# Reshaping a nanobody against a bacterial CNP1-like protein

We started from a 123-residue nanobody that laid its CDR3 loop across strands of the target, a bacterial CNP1-like family protein. Every structure and binding outcome here was predicted by modeling, and none was measured.

Target: MLSERMGFRLGNTGSEGLKSGSWLLASMLALLSCSANALVENDFEPPPPWVEGTYVFPPPPESEAFEPFYVSAVTNNDFFLDRRSISIGEDGITRYTLVVRSSRGAQTASFEGIRCETAEWRMYATAARNGTWVPVRSSKWRRIEESGLNRSRAALAKEYLCDTGVQLQSVSEILDKLRSSMSGY

Starting nanobody: QVQLQESGGGLVQAGGSLRVSCAASGRTSDIDAMAWFRQAPGKEREFLAAMGSRGDTNYGDSVRGRFTISRDYAKNSVDLQLDGLRPEDTAVYYCAASLVDIVEPNELYYDYWGQGTQVTVSS

Computed backbone of the complex, before any changes:
């Protein structure tokens, strides 16, 4: 009659009693393994390596868009950013077209980037005479040096694009700084 | 800092040949392209040839087919072989280097310059 109910209860639960001790030991070992692995991995993870984001080539350089800026007293060259080209990347790179004009009328235009955090620069492309962008082969990041003919990138990082290693977040602020550098001209 | 030193200039007869060399020293791992320019008295500086980090070259129109640029990447040097020399090739020959891997003729791309070596071609 109801004796099957008692056998049902005891017979089926017998195997769980034998395994309870083994399961407790396995559970304790699993907890220790999980805790150790989690602590080691989380505690020692450096920030992920920085990765440069994507970018789009700006419009071809146009003289009506050239914003002059001061670089140094020791050069006879004129320096401009094309104001249509300035972008503030979420990757921490401010990108711009740099135009350099010599006193003899030679001119270059290059699409470049500066990383304020590391004080590095990179040339992505040069403008051909027909206005098209020609990518630089084997383009790479370079330390910004305050020497010789390369003072323009030092000036850009120090005075116009960065604030003590921090990327400026406003193109209008950048333009104001460029224009202020030419006060009294 | 990179230093460039030219050598191999001198006096040569018209129709002759000469080899000018340039050695780079200092932080030479920063150099991607090397080039030769020249400047005759009373003239503007003229592009002659450039070679990039992968051996790509460019030549000025006035010297194409007569001058040959070569690099020794292990020695961080660049040479210019000058063939079929004419009196109008008389100039100071300058070595230049760029931190960017380009072979453009525009002098505004070259960050470092040597002091030059004199080449004189007699008639």
């Amino acid at each position: 009659m109801l004796s099957e109910r008692m056998g049902f209860r005891l017979g089926n639960t017998g195997s769980e009693g034998l395994k309870s001790g083994s399961w407790l030991l396995a559970s304790m070992l699993a907890l220790l393994s999980c805790s150790a692995n989690a602590l080691v991995e989380n505690d020692f993870e450096p920030p992920p390596p920085w990765v440069e984001g994507t970018y789009v080539f700006p419009p071809p350089p146009e003289s009506e868009a050239f914003e002059p800026f001061y670089v140094s007293a020791v050069t006879n060259n004129d320096f401009f950013l094309d104001r249509r080209s300035i972008s503030i990347g979420e990757d921490g790179i401010t990108r711009y077209t740099l135009v350099v004009r010599s006193s003899r009328g030679a001119q270059t235009a290059s699409f470049e980037g500066i990383r304020c955090e590391t004080a590095e620069w990179r040339m992505y492309a040069t403008a051909a005479r027909n206005g098209t962008w020609v990518p630089v082969r084997s383009s790479k990041w370079r330390r910004i040096e305050e020497s010789g003919l390369n003072r323009s990138r030092a000036a850009l990082a120090k005075e116009y694009l960065c604030d003590t290693g921090v990327q400026l977040q406003s193109v209008s602020e950048i333009l104001d700084k460029l224009r202020s550098s030419m006060s009294g001209y | 800092q990179v230093q460039l030193q030219e050598s191999g200039g001198g006096l040569v007869q018209a129709g002759g040949s000469l080899r000018v060399s340039c050695a780079a020293s200092g932080r030479t791992s920063d150099i991607d392209a090397m080039a030769w320019f020249r400047q005759a008295p009373g003239k503007e500086r003229e592009f002659l040839a450039a070679m990039g980090s992968r051996g790509d070259t460019n030549y000025g129109d006035s010297v194409r087919g007569r001058f040959t640029i070569s690099r020794d990447y292990a020695k961080n040097s660049v040479d210019l072989q000058l063939d079929g020399l004419r009196p109008e090739d008389t100039a100071v020959y300058y070595c230049a280097a760029s931190l960017v891997d380009i072979v453009e003729p525009n002098e505004l791309y070259y960050d470092y310059w040597g002091q030059g070596t004199q080449v004189t071609v007699s008639s």

Numbering runs sequentially along each chain, without an antibody scheme. In CDR3, the binder's Val100 rested on the target's Trp121, Met123 and Val136, while its Leu108 and Tyr109 flanked the target's Thr108. Salt bridges joined the binder's Arg27 to Glu145, its Asp32 to Lys140 and Arg142, and its Glu44 to Arg104. Throughout, the mutations are in the binder, and the residues they touch belong to the target.

## 1. Positions 53 and 54

We began in CDR2, with serine 53 to tryptophan and arginine 54 to aspartate. Ser53 had grazed Ser138, while Arg54 hydrogen-bonded to it and lay against the like-charged Arg137. This variant was predicted to bind more weakly than the start, which remained the current lead. Asp54 formed a salt bridge with Arg137, but the Ser138 hydrogen bond vanished and Trp53 found no steady partner. Those losses may have outweighed the better charge match.

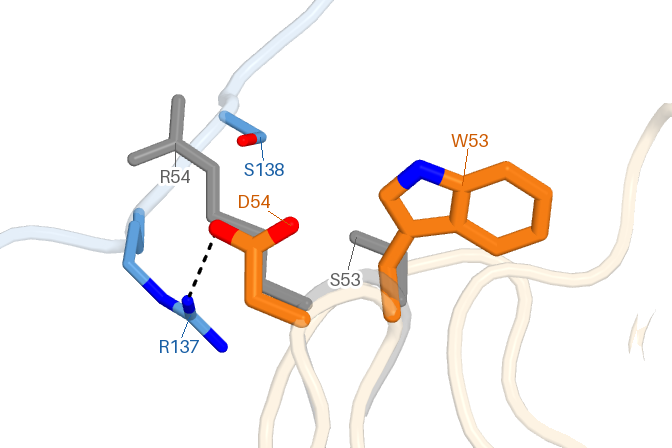
Serine 53 to tryptophan and arginine 54 to aspartate near Arg137 and Ser138, with old side chains gray, new ones orange and target residues blue. These views use one predicted model apiece and draw its polar contacts as dashes; the text counts only contacts that most of the models share.

## 2. Position 109

Next came tyrosine 109 to tryptophan, where the tyrosine had covered Thr108, Met123 and Thr126. The model made this a likely better binder, and it became the current lead. Trp109 kept those partners and reached Ser110, while the binder's Asp111 gained a salt bridge with Arg153. The broader ring probably covered the strands more fully.

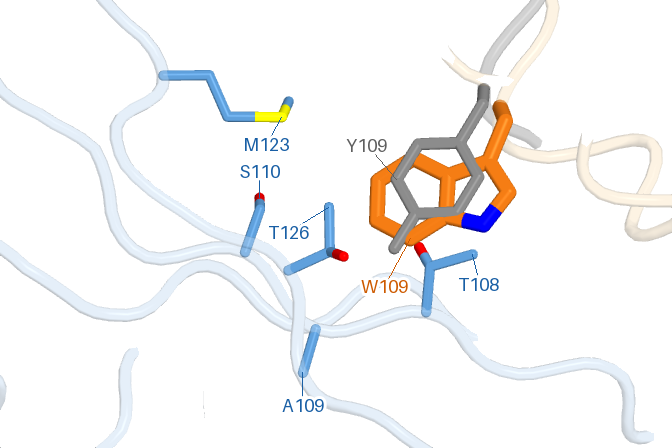
Tyrosine 109 to tryptophan, with the target's Thr108, Ser110, Met123 and Thr126.

## 3. Positions 101 and 108

This variant combined aspartate 101 to tyrosine with leucine 108 to lysine. Asp101 had engaged Arg137 and Ser138, and Leu108 had nestled among the target's Val100, Arg101, Ser102, Ala106, Gln107 and Thr108. We would expect it to bind far more weakly than the current lead. It could not be placed reliably on the target. Burying a charge beside Arg101 could be costly, as could losing the aspartate.

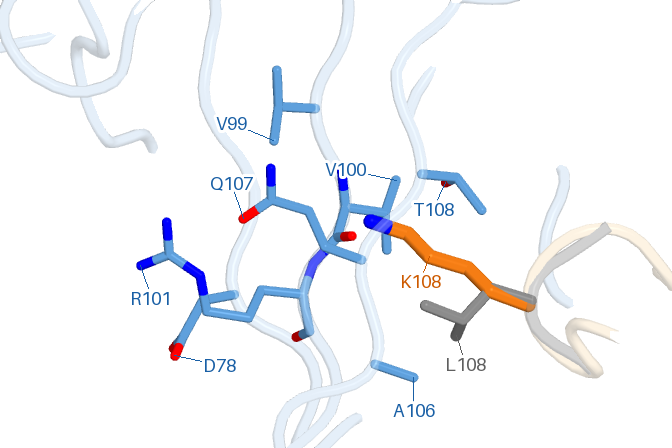
Leucine 108 to lysine, overlaid on the earlier pose, with the target's Val100, Arg101, Ala106 and Thr108.

## 4. Positions 56 and 108

Here we had aspartate 56 to glutamate, at a salt bridge with Arg137, and leucine 108 to alanine, in that same niche. Predicted binding fell far below the current lead's. Glu56 kept the bridge, but Ala108 lost all the leucine's packing and made only a backbone hydrogen bond to Asn150. The emptied niche seemed the likelier cause.

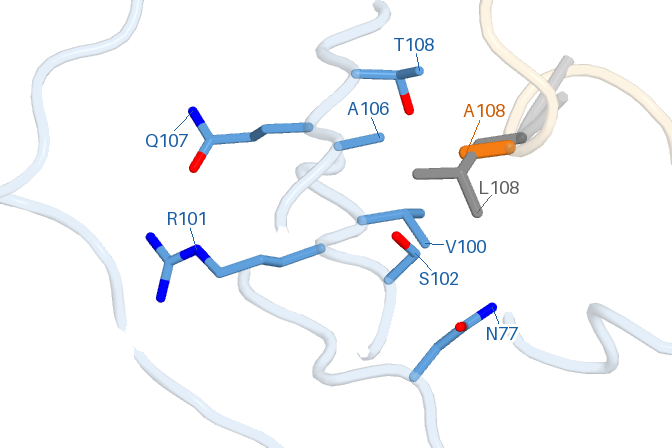
Leucine 108 to alanine, with the target's Val100, Ser102, Ala106 and Thr108.

## 5. Positions 99 and 104

Leucine 99 to methionine came with glutamate 104 to leucine. Leu99 had touched Trp121 and made a backbone hydrogen bond to Arg142; Glu104 had no lasting contact. The pair gave a likely better binder in the model, and both were carried forward. Met99 added packing against Arg142 and Asn150, and Leu104 settled on Thr126. Either added surface could have helped.

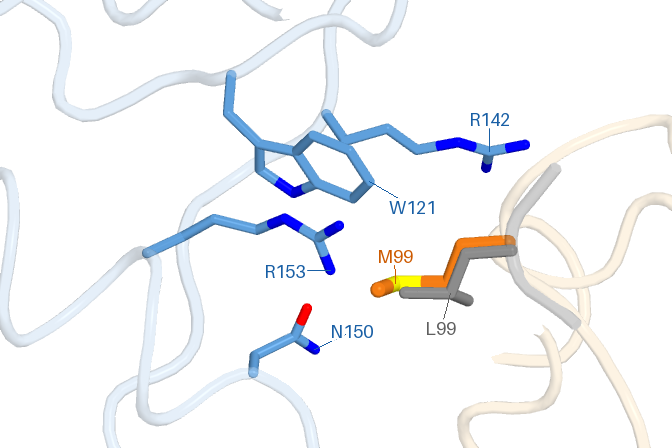
Leucine 99 to methionine, with the target's Trp121, Arg142 and Asn150.

## 6. Positions 32 and 99

Aspartate 32 to glutamate lengthened the acid bridging Lys140 and Arg142, and methionine 99 to phenylalanine replaced the chain lying on Trp121, Arg142 and Asn150. We would expect weaker binding than the current lead's. Glu32 preserved the bridges, but Phe99 kept only the backbone bond. Perhaps the rigid ring could not fit against Trp121.

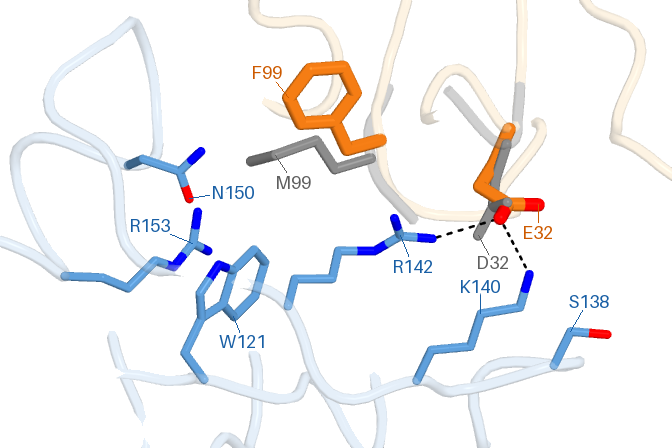
Aspartate 32 to glutamate and methionine 99 to phenylalanine, with the target's Trp121, Lys140 and Arg142.

## 7. Positions 27 and 110

Then came arginine 27 to glutamine and tyrosine 110 to valine. Arg27 had paired with Glu145, close to Arg143, and Tyr110 had brushed Leu149. This binder was predicted to be far weaker than the current lead. Gln27 lost the salt bridge, and the binder's Asn106 let go of Gln107 and Thr108. Val110 still only brushed Leu149, but may have supported CDR3 less well.

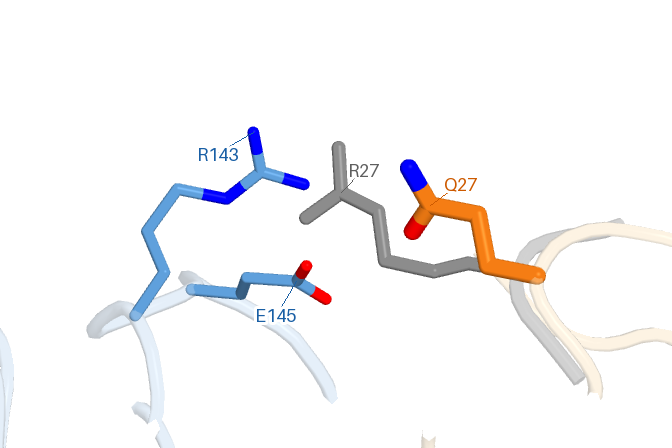
Arginine 27 to glutamine, with the target's Arg143 and Glu145.

## 8. Positions 29 and 32

In CDR1, serine 29 to tryptophan accompanied aspartate 32 to tryptophan. Ser29 had skimmed Arg142, and Asp32 had bridged Lys140 and Arg142. The model pointed to a far poorer binder than the current lead. Trp29 made no stable contact, and Trp32 leaned on both basic residues without balancing their charge. Packing was apparently no substitute for salt bridges there.

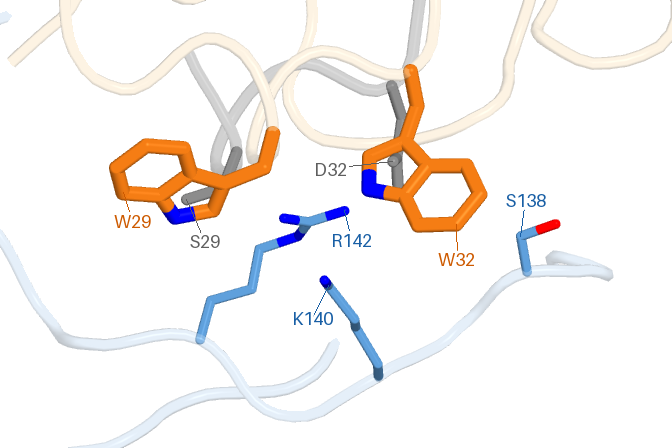
Serine 29 to tryptophan and aspartate 32 to tryptophan, with the target's Ser138, Lys140 and Arg142.

## 9. Positions 54 and 99

Arginine 54 to glutamate reversed the charge beside Arg137, while methionine 99 to leucine restored the original residue by Trp121, Arg142 and Asn150. We would expect about equally tight binding, so the current lead stayed. Glu54 formed no salt bridge, and Leu99 kept just Trp121 and the backbone bond. This hinted that Leu104 had supplied the gain in variant 5, though offsetting effects were possible.

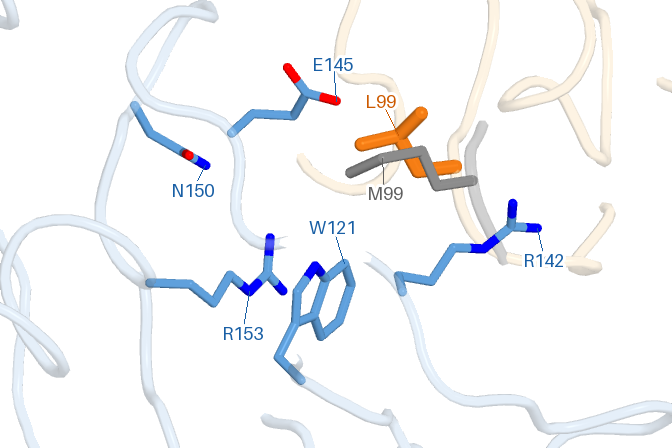
Methionine 99 to leucine, with the target's Trp121, Arg142 and Asn150.

## 10. Positions 30 and 101

We moved to aspartate 30 to histidine and aspartate 101 to serine. Asp30 had bonded to Arg142 through the backbone, near Glu145, and Asp101 had held Arg137 and Ser138. The variant was predicted to bind more weakly than the current lead. His30 hydrogen-bonded to Glu145, but Ser101 lost the Arg137 bridge, and the binder's Asp32 released Lys140. Removing acids probably suited this basic loop poorly.

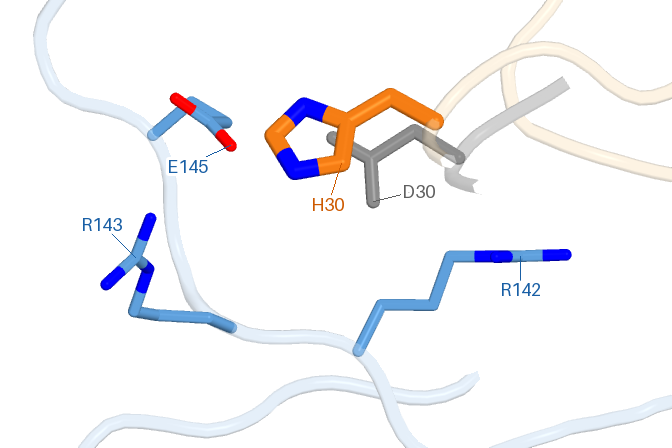
Aspartate 30 to histidine, with the target's Arg142, Arg143 and Glu145.

## 11. Positions 104 and 112

Leucine 104 to isoleucine altered the residue on Thr126, and tyrosine 112 to histidine altered one with no steady target contact. The prediction was a far poorer binder than the current lead. Ile104 scarcely reached Thr126, His112 stayed unengaged, and the binder's Val100 slipped off Trp121. The loop may have shifted, but these contacts hardly explained so large a drop.

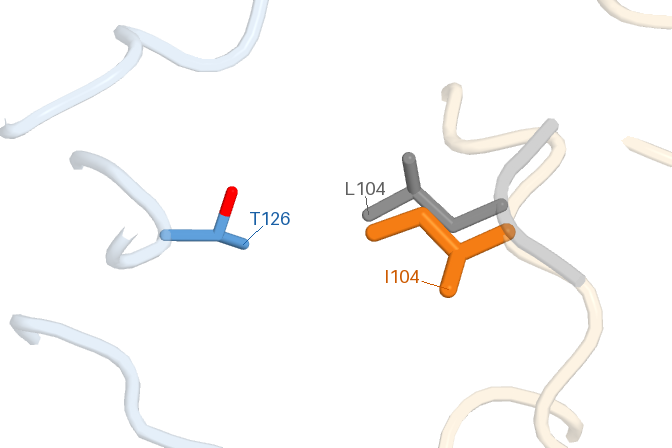
Leucine 104 to isoleucine, with the target's Thr126.

## 12. Positions 56 and 110

Aspartate 56 to asparagine neutralized a partner of Arg137, and tyrosine 110 to phenylalanine trimmed the ring grazing Leu149. We would expect binding about as tight as that of the current lead, which we kept. Neither new residue held the target steadily, though the binder's Ile102 gained Met123. The Asp56 bridge appeared dispensable, at least in this pairing.

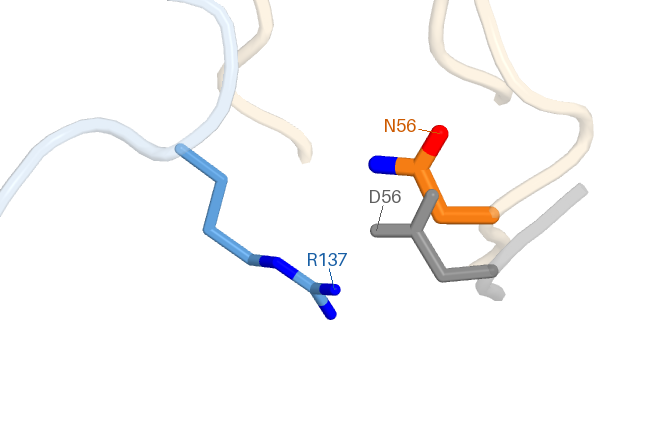
Aspartate 56 to asparagine, with the target's Arg137.

## 13. Position 109

Tryptophan 109 to histidine shrank the ring spanning Thr108, Ser110, Met123 and Thr126. This binder was computed to bind more weakly than the current lead. His109 retained only Thr126. Since this mutation also came alone, it strengthened the inference that the patch favors a broad aromatic surface.

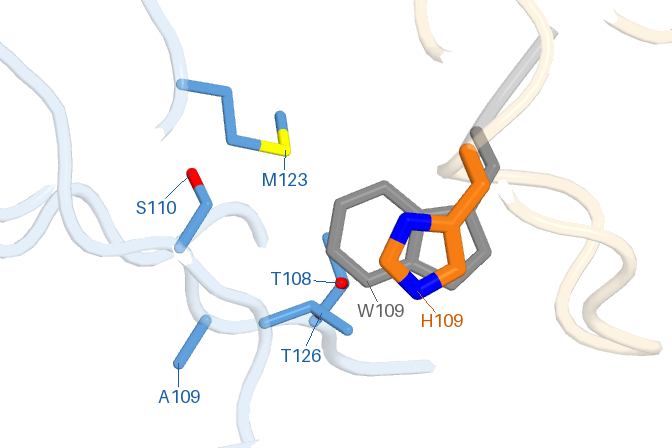
Tryptophan 109 to histidine, with the target's Thr108, Ser110, Met123 and Thr126.

## 14. Positions 54 and 110

Arginine 54 to isoleucine, against Arg137, was paired with tyrosine 110 to asparagine, at the edge of Leu149. The model indicated a far poorer binder than the current lead. No trustworthy binding arrangement emerged, leaving no contacts to inspect. As in variant 7, position 110 had lost its ring, which might brace CDR3, though Ile54 could also have contributed.

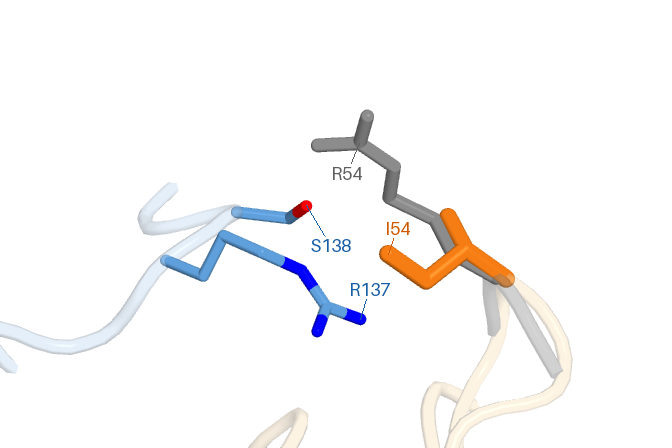
Arginine 54 to isoleucine, overlaid on the earlier pose, with the target's Arg137 and Ser138.

## 15. Positions 53 and 99

Serine 53 to leucine came with methionine 99 to proline. Ser53 had skirted Ser138, and Met99 had lain on Trp121, Arg142 and Asn150. We would expect tighter binding, and this became the current lead. Leu53 only brushed Ser138 and Lys140, while Pro99 kept Trp121 and the backbone bond to Arg142. The contacts did not explain the gain; proline may have stiffened CDR3 in a useful shape.

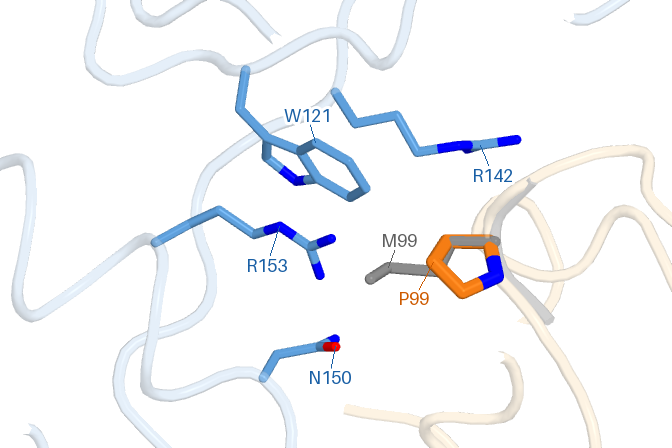
Methionine 99 to proline, with the target's Trp121, Arg142 and Asn150.

## 16. Positions 54 and 99

Arginine 54 to tyrosine changed a contact with Arg137 and Ser138, and proline 99 to glutamine changed one with Trp121 and Arg142. Predicted binding roughly matched the current lead's, so neither was adopted. Tyr54 packed against Arg137 without charge repulsion and still bonded to Ser138, while Gln99 kept the proline's contacts. Both sites seemed to allow some variety.

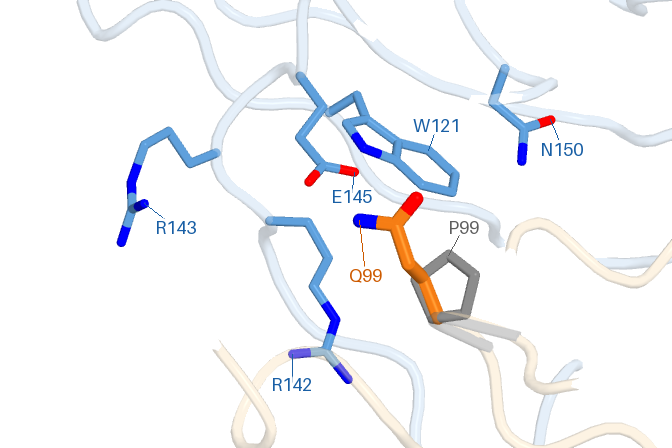
Proline 99 to glutamine, with the target's Trp121 and Arg142.

## What this target wants

The best design was variant 15, carrying Leu53, Pro99, Leu104 and Trp109. Its interface was confidently modeled, and it was predicted to bind far better than the start.

Final nanobody: QVQLQESGGGLVQAGGSLRVSCAASGRTSDIDAMAWFRQAPGKEREFLAAMGLRGDTNYGDSVRGRFTISRDYAKNSVDLQLDGLRPEDTAVYYCAASPVDIVLPNELWYDYWGQGTQVTVSS

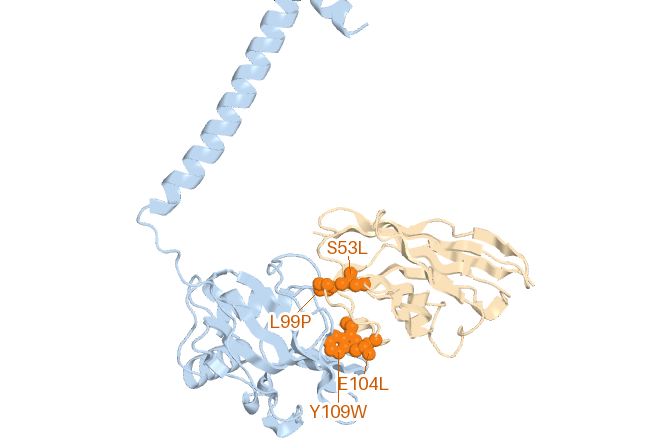
The final complex, with the target pale blue, the binder pale orange and side chains differing from the start as orange spheres.

The predictions favored a hydrophobic CDR3 over the target's strands: the binder's Leu108 in its niche, Leu104 on Thr126, Val100 on Trp121 and, most clearly, Trp109 across Thr108 and Met123. Binder position 99 accepted several side chains that kept contact with Trp121.

Around that core, they favored acids at binder positions 32 and 101, facing the basic loop from Arg137 to Arg142, and Arg27 opposite Glu145. An acid at 54 brought no evident gain.

They argued against a small or charged residue at binder position 108, histidine at 109, phenylalanine at 99, tryptophan at 32 and losing the ring at 110. Apart from position 109, those warnings rested on paired mutations, so they remain tentative.